Design review: an antibody Fv against methionyl-tRNA formyltransferase

Target, methionyl-tRNA formyltransferase from the Terrabacteria group (possibly a single domain): MSKIIFMGTPDFSTSILEMLIEKEEVIAVVTQPDRPVGRKRVLTPPPVKQVAVAHQIPVYQPEKLVHSDELEQLLAMECDLIVTAAFGQLLPEQLLEHPRFWCCKRTRILIT

Starting Fv: VH: EVQLVQSGAEVKKPGASVKVSCKASGYTFTIASIYWVRQAPGQGLEWIGEIDPKNGNTNFNEKFKSRATLTVDTSTSTAYLELSSLRSEDTAVYYCARKQPHGYWGQGTLVTVSS VL: DIQMTQSPSSLSASVGDRVTITCKASQNIRRKLAWFQQKPGKAPKGLIYSARFLNSGVPSRFSGSGSGTDFTLTISSLQPEDFATYYCQQSFSDTLTFGQGTKVEIK

Here is the predicted structure of the unmutated complex.
Amino acid sequence: MSKIIFMGTPDFSTSILEMLIEKEEVIAVVTQPDRPVGRKRVLTPPPVKQVAVAHQIPVYQPEKLVHSDELEQLLAMECDLIVTAAFGQLLPEQLLEHPRFWCCKRTRILIT
Amino acid sequence: EVQLVQSGAEVKKPGASVKVSCKASGYTFTIASIYWVRQAPGQGLEWIGEIDPKNGNTNFNEKFKSRATLTVDTSTSTAYLELSSLRSEDTAVYYCARKQPHGYWGQGTLVTVSS
Amino acid sequence: DIQMTQSPSSLSASVGDRVTITCKASQNIRRKLAWFQQKPGKAPKGLIYSARFLNSGVPSRFSGSGSGTDFTLTISSLQPEDFATYYCQQSFSDTLTFGQGTKVEIK
Repeated sequence: MSKIIFMGTPDFSTSILEMLIEKEEVIAVVTQPDRPVGRKRVLTPPPVKQVAVAHQIPVYQPEKLVHSDELEQLLAMECDLIVTAAFGQLLPEQLLEHPRFWCCKRTRILIT
Repeated sequence: EVQLVQSGAEVKKPGASVKVSCKASGYTFTIASIYWVRQAPGQGLEWIGEIDPKNGNTNFNEKFKSRATLTVDTSTSTAYLELSSLRSEDTAVYYCARKQPHGYWGQGTLVTVSS
Repeated sequence: DIQMTQSPSSLSASVGDRVTITCKASQNIRRKLAWFQQKPGKAPKGLIYSARFLNSGVPSRFSGSGSGTDFTLTISSLQPEDFATYYCQQSFSDTLTFGQGTKVEIK
């Protein structure tokens, strides 16, 4: 099983996250902050966050990922892959180079 | 701020065991592996092994695999190195470090093995 | 195991000099290389990770480059506090290894 950091925000990204949770080891989810939604302006978690919370996966929601404390924590995690699906922020070079080979495997960064 | 604080200096006789502690603070203990390095007087750095605090999985330098035990206590955010069957050449400063790119190190623990 | 060979083993330099230290890996390690500084009686301090990124609080006179098997640490203008021993370390494999160290001494 590959260790994965997943980055995504909207509802259509959740099917990818669900598949990865089932088949691999999702160790963290990165998504946009909660936003006011509707006429009542209720703070509403992104759909990706709702899936992550339901599976007890740690969630990171930096307003801006670059130079954030969340970036430092993500860089401390050992992962094989970073999978992005409509996250909505630029990924800093440190994060793009962060994934590592599992023994005998090549790690790739997926950017969407 | 990330800190790793080690237990104090030890003096041991040949054949004994030593257990060095490394208490982590300032981050979520389970996100990164802890590794152990030693440095004999006037010598370079020698990697002993590492432990993943999330699952307890270890990797060792073959030189130490038969004598070294790595453990963690996640409730106290503390990692441990135990080295058994000590010899005089095990006299060194022992360091713990967080494995990931920022390279946070403990202050070191001097272990002296003498008759 | 992946062997890490540093050059030179020691050097003498003056304040203000440009200093270059090399590290060669016995196989391709991509950019999974870190540089550490150690002063006598002190724990090592992380300088560079992933071959080229500065650790927090490290002065910009330090830089790293390379990928694959050949790596360099450069100090653009040596300062009095930079007299220390420098180590490279690979984290590509499950068995981490250090270079033998490069001692930088005052001339």

The site spans two helical stretches of the target, around Glu72 to Ala76 and Glu93 to His98, and the loops that follow them. It offers acidic side chains (Glu72, Glu78, Glu93, Glu97), nonpolar surface (Leu75, Ala76, Phe101, Trp102) and the basic Lys3 and Arg100. The heavy chain starts mainly over the first stretch, and the light chain over the second.

All structures and binding outcomes here are computed predictions, and none is measured. Numbering runs sequentially along each chain, not by an antibody scheme. Binder residues are marked heavy-chain or light-chain, and unmarked residues belong to the target.

1. In CDR-L1, light-chain arginine 31 goes to lysine and light-chain lysine 32 to arginine. The former makes a salt bridge with Glu97; the latter hydrogen-bonds to the backbone of Glu97, His98 and Pro99 and rests against Arg100. The design is predicted to bind more tightly than the start, and both substitutions carry forward. Light-chain Lys31 keeps the Glu97 bridge, while light-chain Arg32 gives up some backbone bonds and gains a salt bridge with Glu78. Arginine's longer reach may explain the gain, though neither substitution is tested alone.

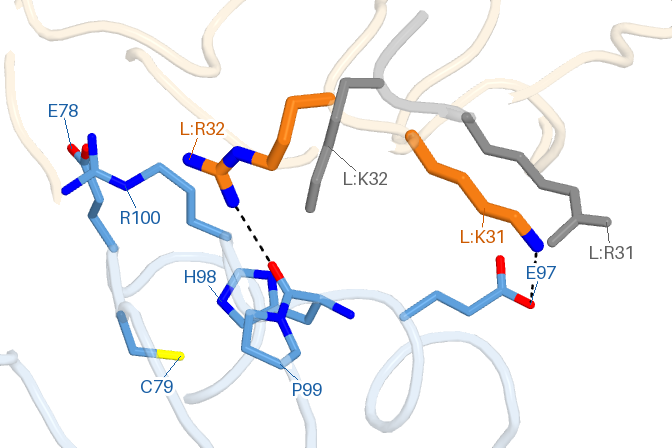
Light-chain arginine 31 to lysine and lysine 32 to arginine near Glu78, Glu97 and Arg100, with old side chains gray, new ones orange and target residues blue. These views use one predicted model apiece and draw its polar contacts as dashes; some don't hold up in repeat predictions, and the text doesn't count them.

2. This design changes light-chain arginine 30 to leucine and, in CDR-L3, light-chain phenylalanine 92 to tyrosine. The arginine hydrogen-bonds to the backbone of Arg100 and Phe101, and the phenylalanine lies against both residues. Binding is predicted to be weaker than for the best design so far. The leucine touches Cys103, the tyrosine finds no stable contact, and light-chain Arg32 loses Glu78. Loosening the hold on this loop probably disturbs the neighboring salt bridge.

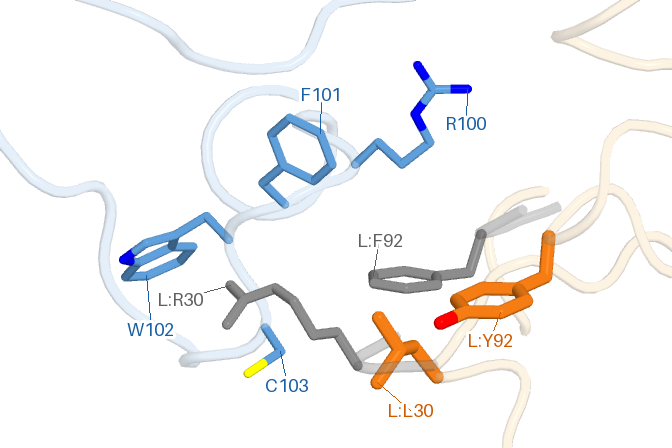
Light-chain arginine 30 to leucine and phenylalanine 92 to tyrosine, with Arg100, Phe101 and Cys103.

3. The substitutions are heavy-chain isoleucine 31 to valine (CDR-H1), heavy-chain glutamine 100 to histidine (CDR-H3) and light-chain phenylalanine 53 to tyrosine (CDR-L2). The isoleucine covers Gln73, Ala76 and Met77, the glutamine bonds to the Met77 backbone, and the phenylalanine lies across Glu93, Gln94 and Glu97. The predicted effect is strongly negative. No reliable placement of the Fv emerges, so contacts cannot show which change is responsible.

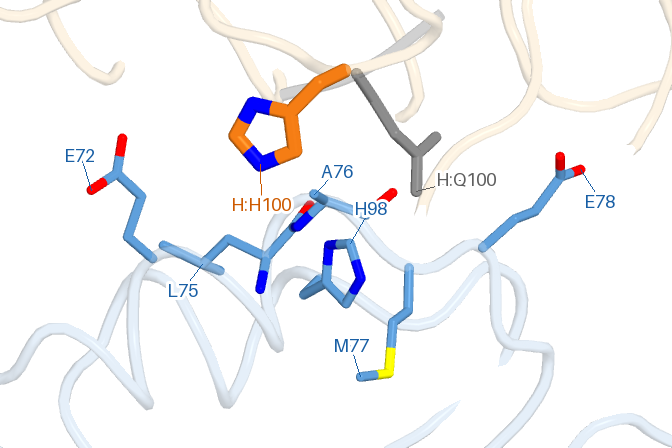
Heavy-chain glutamine 100 to histidine, overlaid on the earlier pose near Leu75, Ala76 and Met77.

4. Heavy-chain isoleucine 31 goes to tryptophan and heavy-chain glutamine 100 to leucine, replacing the residues that contact Gln73, Ala76 and Met77. This is expected to be a much weaker binder, and its binding geometry is uncertain. Tryptophan may be too bulky here, and a leucine side chain cannot hydrogen-bond to the target's backbone.

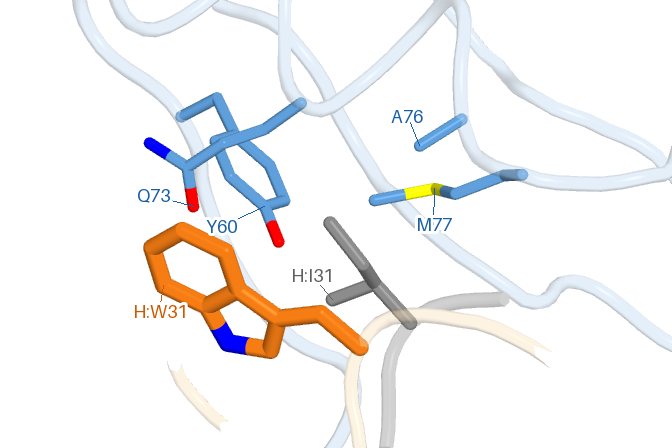
Heavy-chain isoleucine 31 to tryptophan, overlaid on the earlier pose beside Gln73, Ala76 and Met77.

5. Light-chain arginine 30 changes to serine and light-chain phenylalanine 92 to aspartate. Both original residues hold the loop at Arg100 and Phe101. The design is predicted to bind more weakly. Neither new residue keeps a steady contact, the Fv shifts, and light-chain Arg32 loses its bonds to Glu78 and His98. Short polar side chains seem unable to replace the packing, even with an acid offered to Arg100.

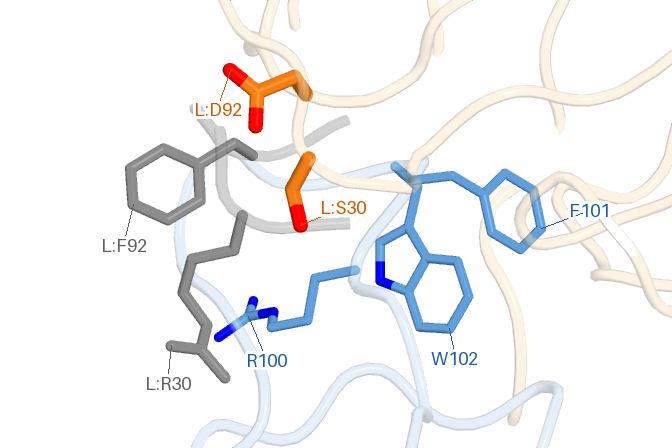
Light-chain arginine 30 to serine and phenylalanine 92 to aspartate, with Arg100, Phe101 and Trp102.

6. Heavy-chain arginine 98 to alanine (CDR-H3) comes with light-chain serine 93 to tyrosine (CDR-L3). The old residues only graze Ala76 and Arg100, respectively. Predicted binding falls sharply, leaving no dependable pose. Such slight contacts do not explain the loss; altered loop shape is one possibility.

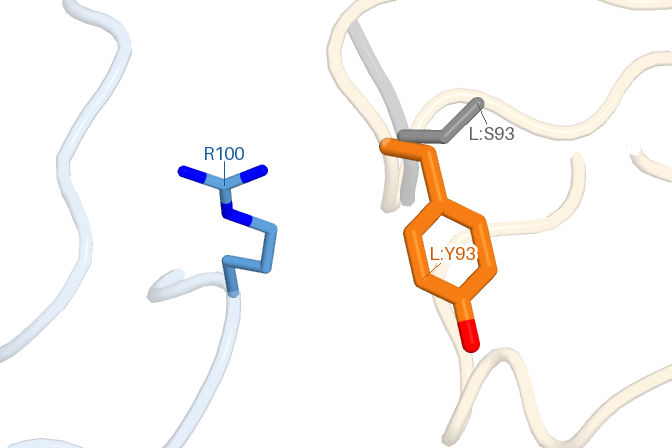
Light-chain serine 93 to tyrosine, overlaid on the earlier pose next to Arg100.

7. This design takes light-chain arginine 32 to proline and, in the framework, light-chain tyrosine 49 to phenylalanine. The arginine engages Glu78, His98 and Arg100, while the tyrosine brushes Leu75 and Gln94. The predicted effect is negative. The phenylalanine settles against Leu75 and Gln94, but the proline makes no lasting contact and light-chain Phe92 leaves Phe101. The added packing apparently cannot make up for the arginine's interactions.

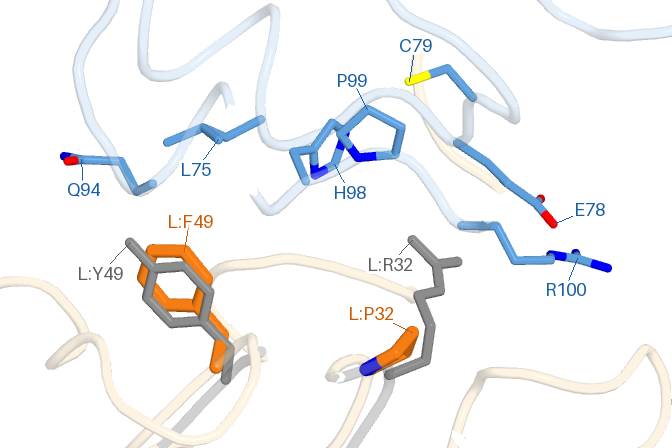
Light-chain arginine 32 to proline and tyrosine 49 to phenylalanine, with Leu75, Glu78, Gln94 and His98.

8. Heavy-chain isoleucine 31, against Gln73, Ala76 and Met77, goes to leucine, and heavy-chain proline 101, against Leu75 and Ala76, goes to asparagine. The design is predicted to bind far more weakly and cannot be placed with confidence. A polar, more flexible residue may suit this nonpolar patch poorly, although leucine's different branching could also matter.

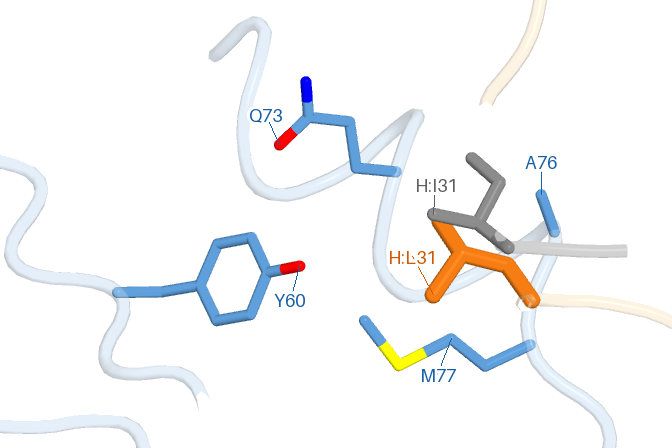
Heavy-chain isoleucine 31 to leucine, with Tyr60, Gln73, Ala76 and Met77.

9. Heavy-chain proline 101 to glycine is paired with light-chain arginine 30 to serine. The proline sits on Leu75 and Ala76, and the arginine bonds to the backbone of Arg100 and Phe101. A much weaker binder is expected, with no trustworthy pose. Design 5 has the same serine and suffers less, which suggests a cost to losing the proline ring without isolating it.

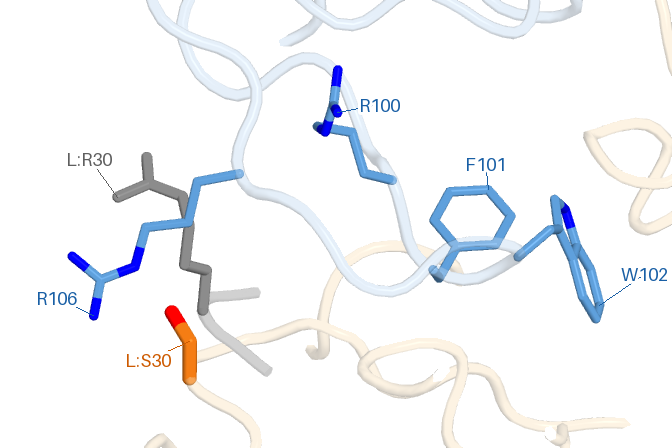
Light-chain arginine 30 to serine, with Arg100, Phe101 and Trp102.

10. Heavy-chain arginine 98, at the fringe of Ala76, changes to tyrosine. Light-chain arginine 52, which forms salt bridges from CDR-L2 to Glu93 and Glu97, changes to asparagine. The predicted effect is large and negative, and the complex is poorly defined. Lost charge pairing is a plausible cause, but design 6 also replaces heavy-chain Arg98 and fares similarly.

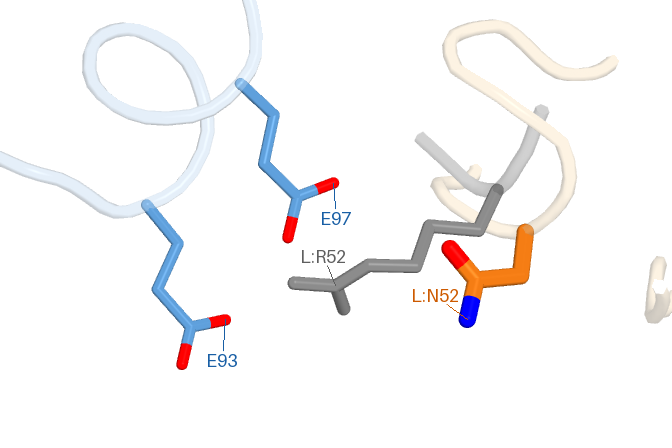
Light-chain arginine 52 to asparagine, overlaid on the earlier pose opposite Glu93 and Glu97.

11. The substitutions are heavy-chain serine 33 to asparagine (CDR-H1) and light-chain isoleucine 29 to valine (CDR-L1). Neither position steadily touches the target in the best design so far. The result is expected to be a stronger binder, and both substitutions are kept. The new residues make no steady contact either, so the interface does not explain the gain.

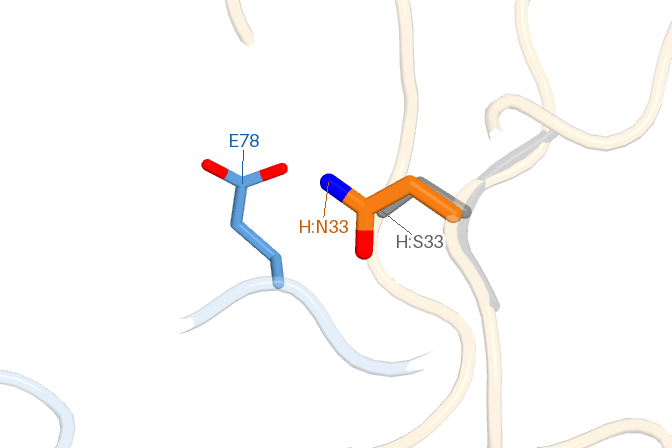
Heavy-chain serine 33 to asparagine, with Glu78.

12. Light-chain arginine 32 goes to glutamine and light-chain tyrosine 49 to leucine. The arginine pairs with Glu78 and lies against the like-charged Arg100; the tyrosine now rests on Gln94. This design is predicted to bind more weakly. Glutamine bonds to the backbone of His98 and Pro99, leucine hardly reaches Gln94, and heavy-chain Glu50 comes close to Glu78. Neutral hydrogen bonds appear to be a poor exchange for the salt bridge, though reduced packing may contribute.

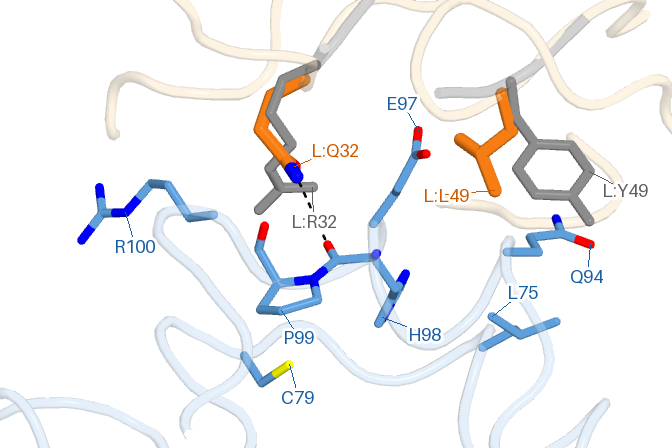
Light-chain arginine 32 to glutamine and tyrosine 49 to leucine, with Gln94, His98, Pro99 and Arg100.

13. Light-chain lysine 31, salt-bridged to Glu97, changes to proline, and light-chain tyrosine 49, against Gln94, changes to lysine. The predicted effect is negative. The new lysine and heavy-chain Gln100 hydrogen-bond to His98, but the new proline only skims Glu97, and heavy-chain Pro101 comes away from Leu75 and Ala76. The lost charge pair and packing probably outweigh the new bonds.

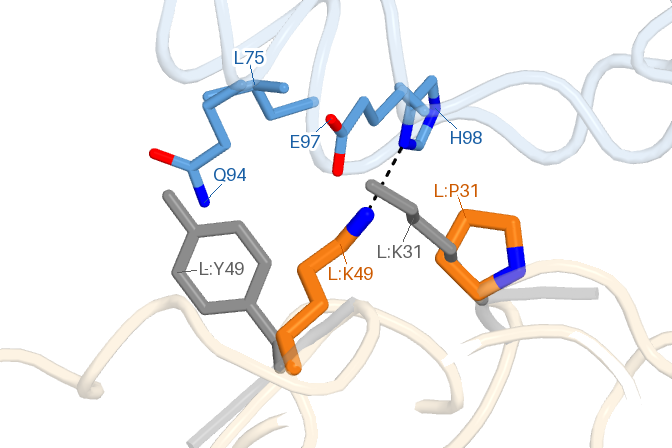
Light-chain lysine 31 to proline and tyrosine 49 to lysine, with Gln94, Glu97 and His98.

14. This design changes light-chain arginine 30 to phenylalanine and, in CDR-L2, light-chain serine 50 to tyrosine. The arginine leans on Phe101, and the serine just reaches Glu97. It is expected to be a weaker binder. The phenylalanine meets Cys103 and Cys104 and the tyrosine engages Glu97 and His98, yet light-chain Arg32 loses Glu78 and light-chain Phe92 loses its backbone hydrogen bond with Arg100. The large rings may gain their contacts by displacing more valuable ones.

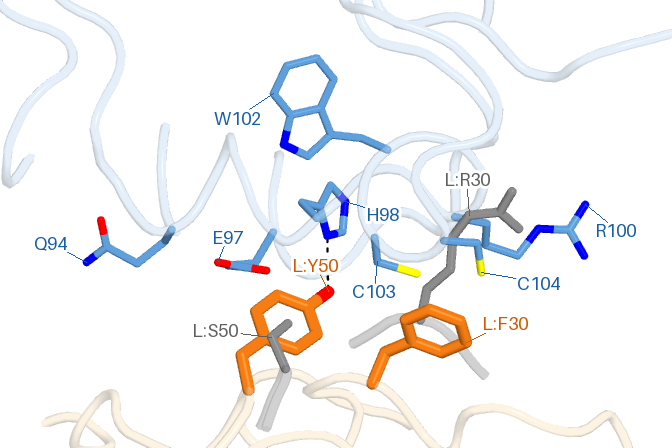
Light-chain arginine 30 to phenylalanine and serine 50 to tyrosine, with Glu97, His98, Cys103 and Cys104.

15. Heavy-chain alanine 32 goes to methionine, light-chain arginine 30 to valine and light-chain arginine 32 to isoleucine. In that order, they contact Ala76, Phe101, and Glu78 along with Arg100. The design is predicted to bind much more weakly, with no convincing pose. Crowding at Ala76 and loss of positive charge in CDR-L1 are both possible causes.

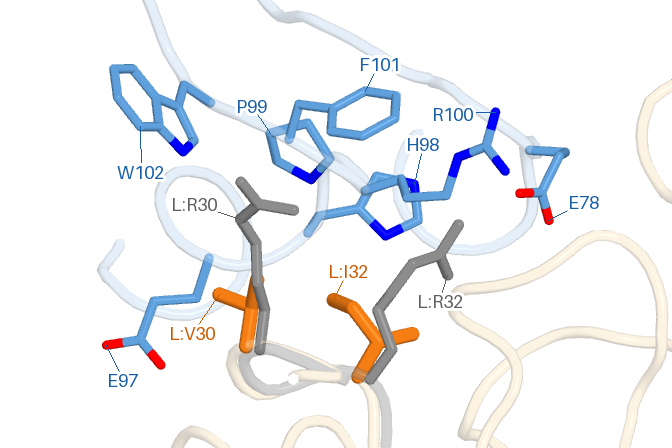
Light-chain arginine 30 to valine and arginine 32 to isoleucine, overlaid on the earlier pose near Glu78, Arg100 and Phe101.

16. The substitutions are heavy-chain tyrosine 35 to methionine in CDR-H1, with light-chain serine 50 to threonine and light-chain asparagine 55 to serine in CDR-L2. Of the old residues, only the serine reaches the target, lightly, at Glu97. The predicted effect is positive, and all three carry forward. Threonine packs against Glu97, light-chain Arg30 bonds to the Trp102 backbone, and light-chain Lys31 also meets Trp102. An extra methyl group may fit where tyrosine is too large, though the other two substitutions, still without steady contacts, could act indirectly.

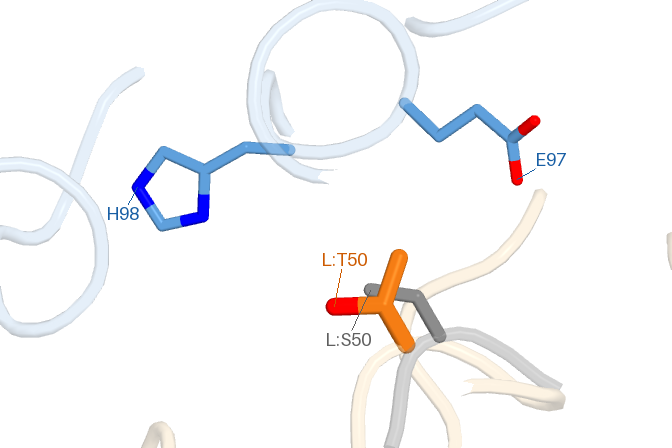
Light-chain serine 50 to threonine, with Glu97 and His98.

17. Heavy-chain glutamate 50 (CDR-H2), close to the like-charged Glu78, changes to arginine. Light-chain threonine 95 (CDR-L3), which has no steady contact, changes to proline. Predicted binding is about the same, and neither substitution is kept. The arginine finds no target partner; heavy-chain Asp52 gains a salt bridge with Lys3, while heavy-chain Gln100 loses Ala76 and Met77 and light-chain Arg30 loses its Trp102 bond. Better electrostatics and lost contacts may cancel.

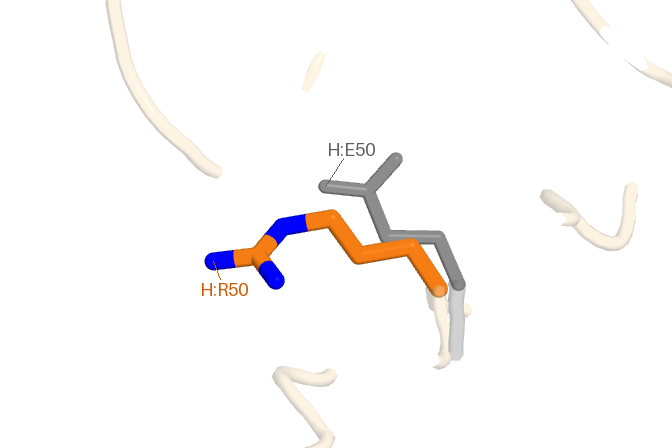
Heavy-chain glutamate 50 to arginine, with no target residue near enough to draw.

18. This design takes light-chain arginine 52 to phenylalanine, light-chain phenylalanine 53 to isoleucine and light-chain phenylalanine 92 to tryptophan. The first pairs with Glu93 and Glu97, the second covers those residues and Gln94, and the third holds Arg100 and Phe101. A far weaker binder is expected. Tryptophan preserves its position's contacts, but the new phenylalanine merely packs against the glutamates and isoleucine reaches only Gln94. Contacts with Glu72, Leu75 and the Trp102 backbone are lost elsewhere. The CDR-L2 changes are the likelier cause, since they remove charge and coverage from an acidic helix.

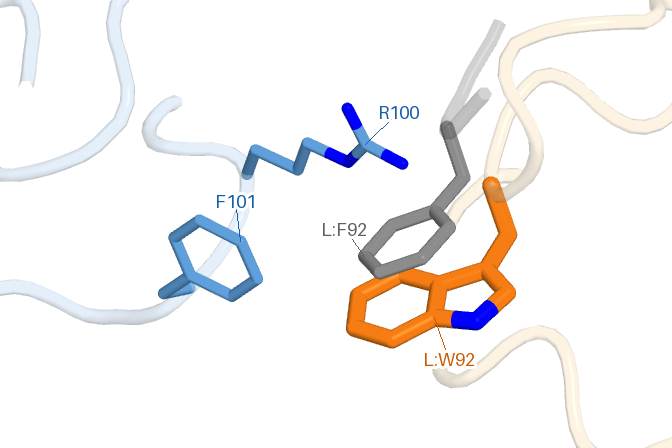
Light-chain phenylalanine 92 to tryptophan, with Arg100 and Phe101.

The best design overall is design 16: VH: EVQLVQSGAEVKKPGASVKVSCKASGYTFTIANIMWVRQAPGQGLEWIGEIDPKNGNTNFNEKFKSRATLTVDTSTSTAYLELSSLRSEDTAVYYCARKQPHGYWGQGTLVTVSS VL: DIQMTQSPSSLSASVGDRVTITCKASQNVRKRLAWFQQKPGKAPKGLIYTARFLSSGVPSRFSGSGSGTDFTLTISSLQPEDFATYYCQQSFSDTLTFGQGTKVEIK

It differs from the start by heavy-chain Asn33 and Met35 and light-chain Val29, Lys31, Arg32, Thr50 and Ser55. It is predicted to bind far more tightly than the starting Fv, with a confidently modelled interface.

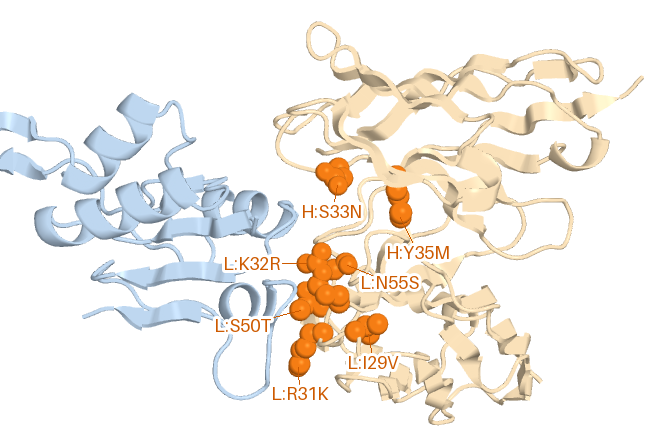
The whole final complex, with the target pale blue, the binder pale orange and side chains that differ from the start as orange spheres.

The predictions favor positive charge facing the target's glutamates: light-chain Arg32 and heavy-chain Lys99 at Glu78, light-chain Lys31 at Glu97, and light-chain Arg52 at Glu93 and Glu97. Around these, they favor an aromatic ring at light-chain 53 across the helix, a compact threonine at light-chain 50, and light-chain Arg30 and Phe92 on the loop from Arg100 to Trp102, where light-chain Asp94 also pairs with Arg100. On the other helix, heavy-chain Ile31, Ala32 and Pro101 supply close nonpolar packing around Ala76, while heavy-chain Gln100 bonds to the target's backbone and heavy-chain His102 to Glu72.

Because every design combines substitutions, these preferences are inferences. Still, every design that replaces heavy-chain 31, 32, 98, 100 or 101 is predicted to bind far more weakly. The predictions also argue against neutral replacements for the basic residues at light-chain 30, 31, 32 and 52, and against added bulk that costs the Glu78 salt bridge. They favor keeping this charged core and making modest changes around it.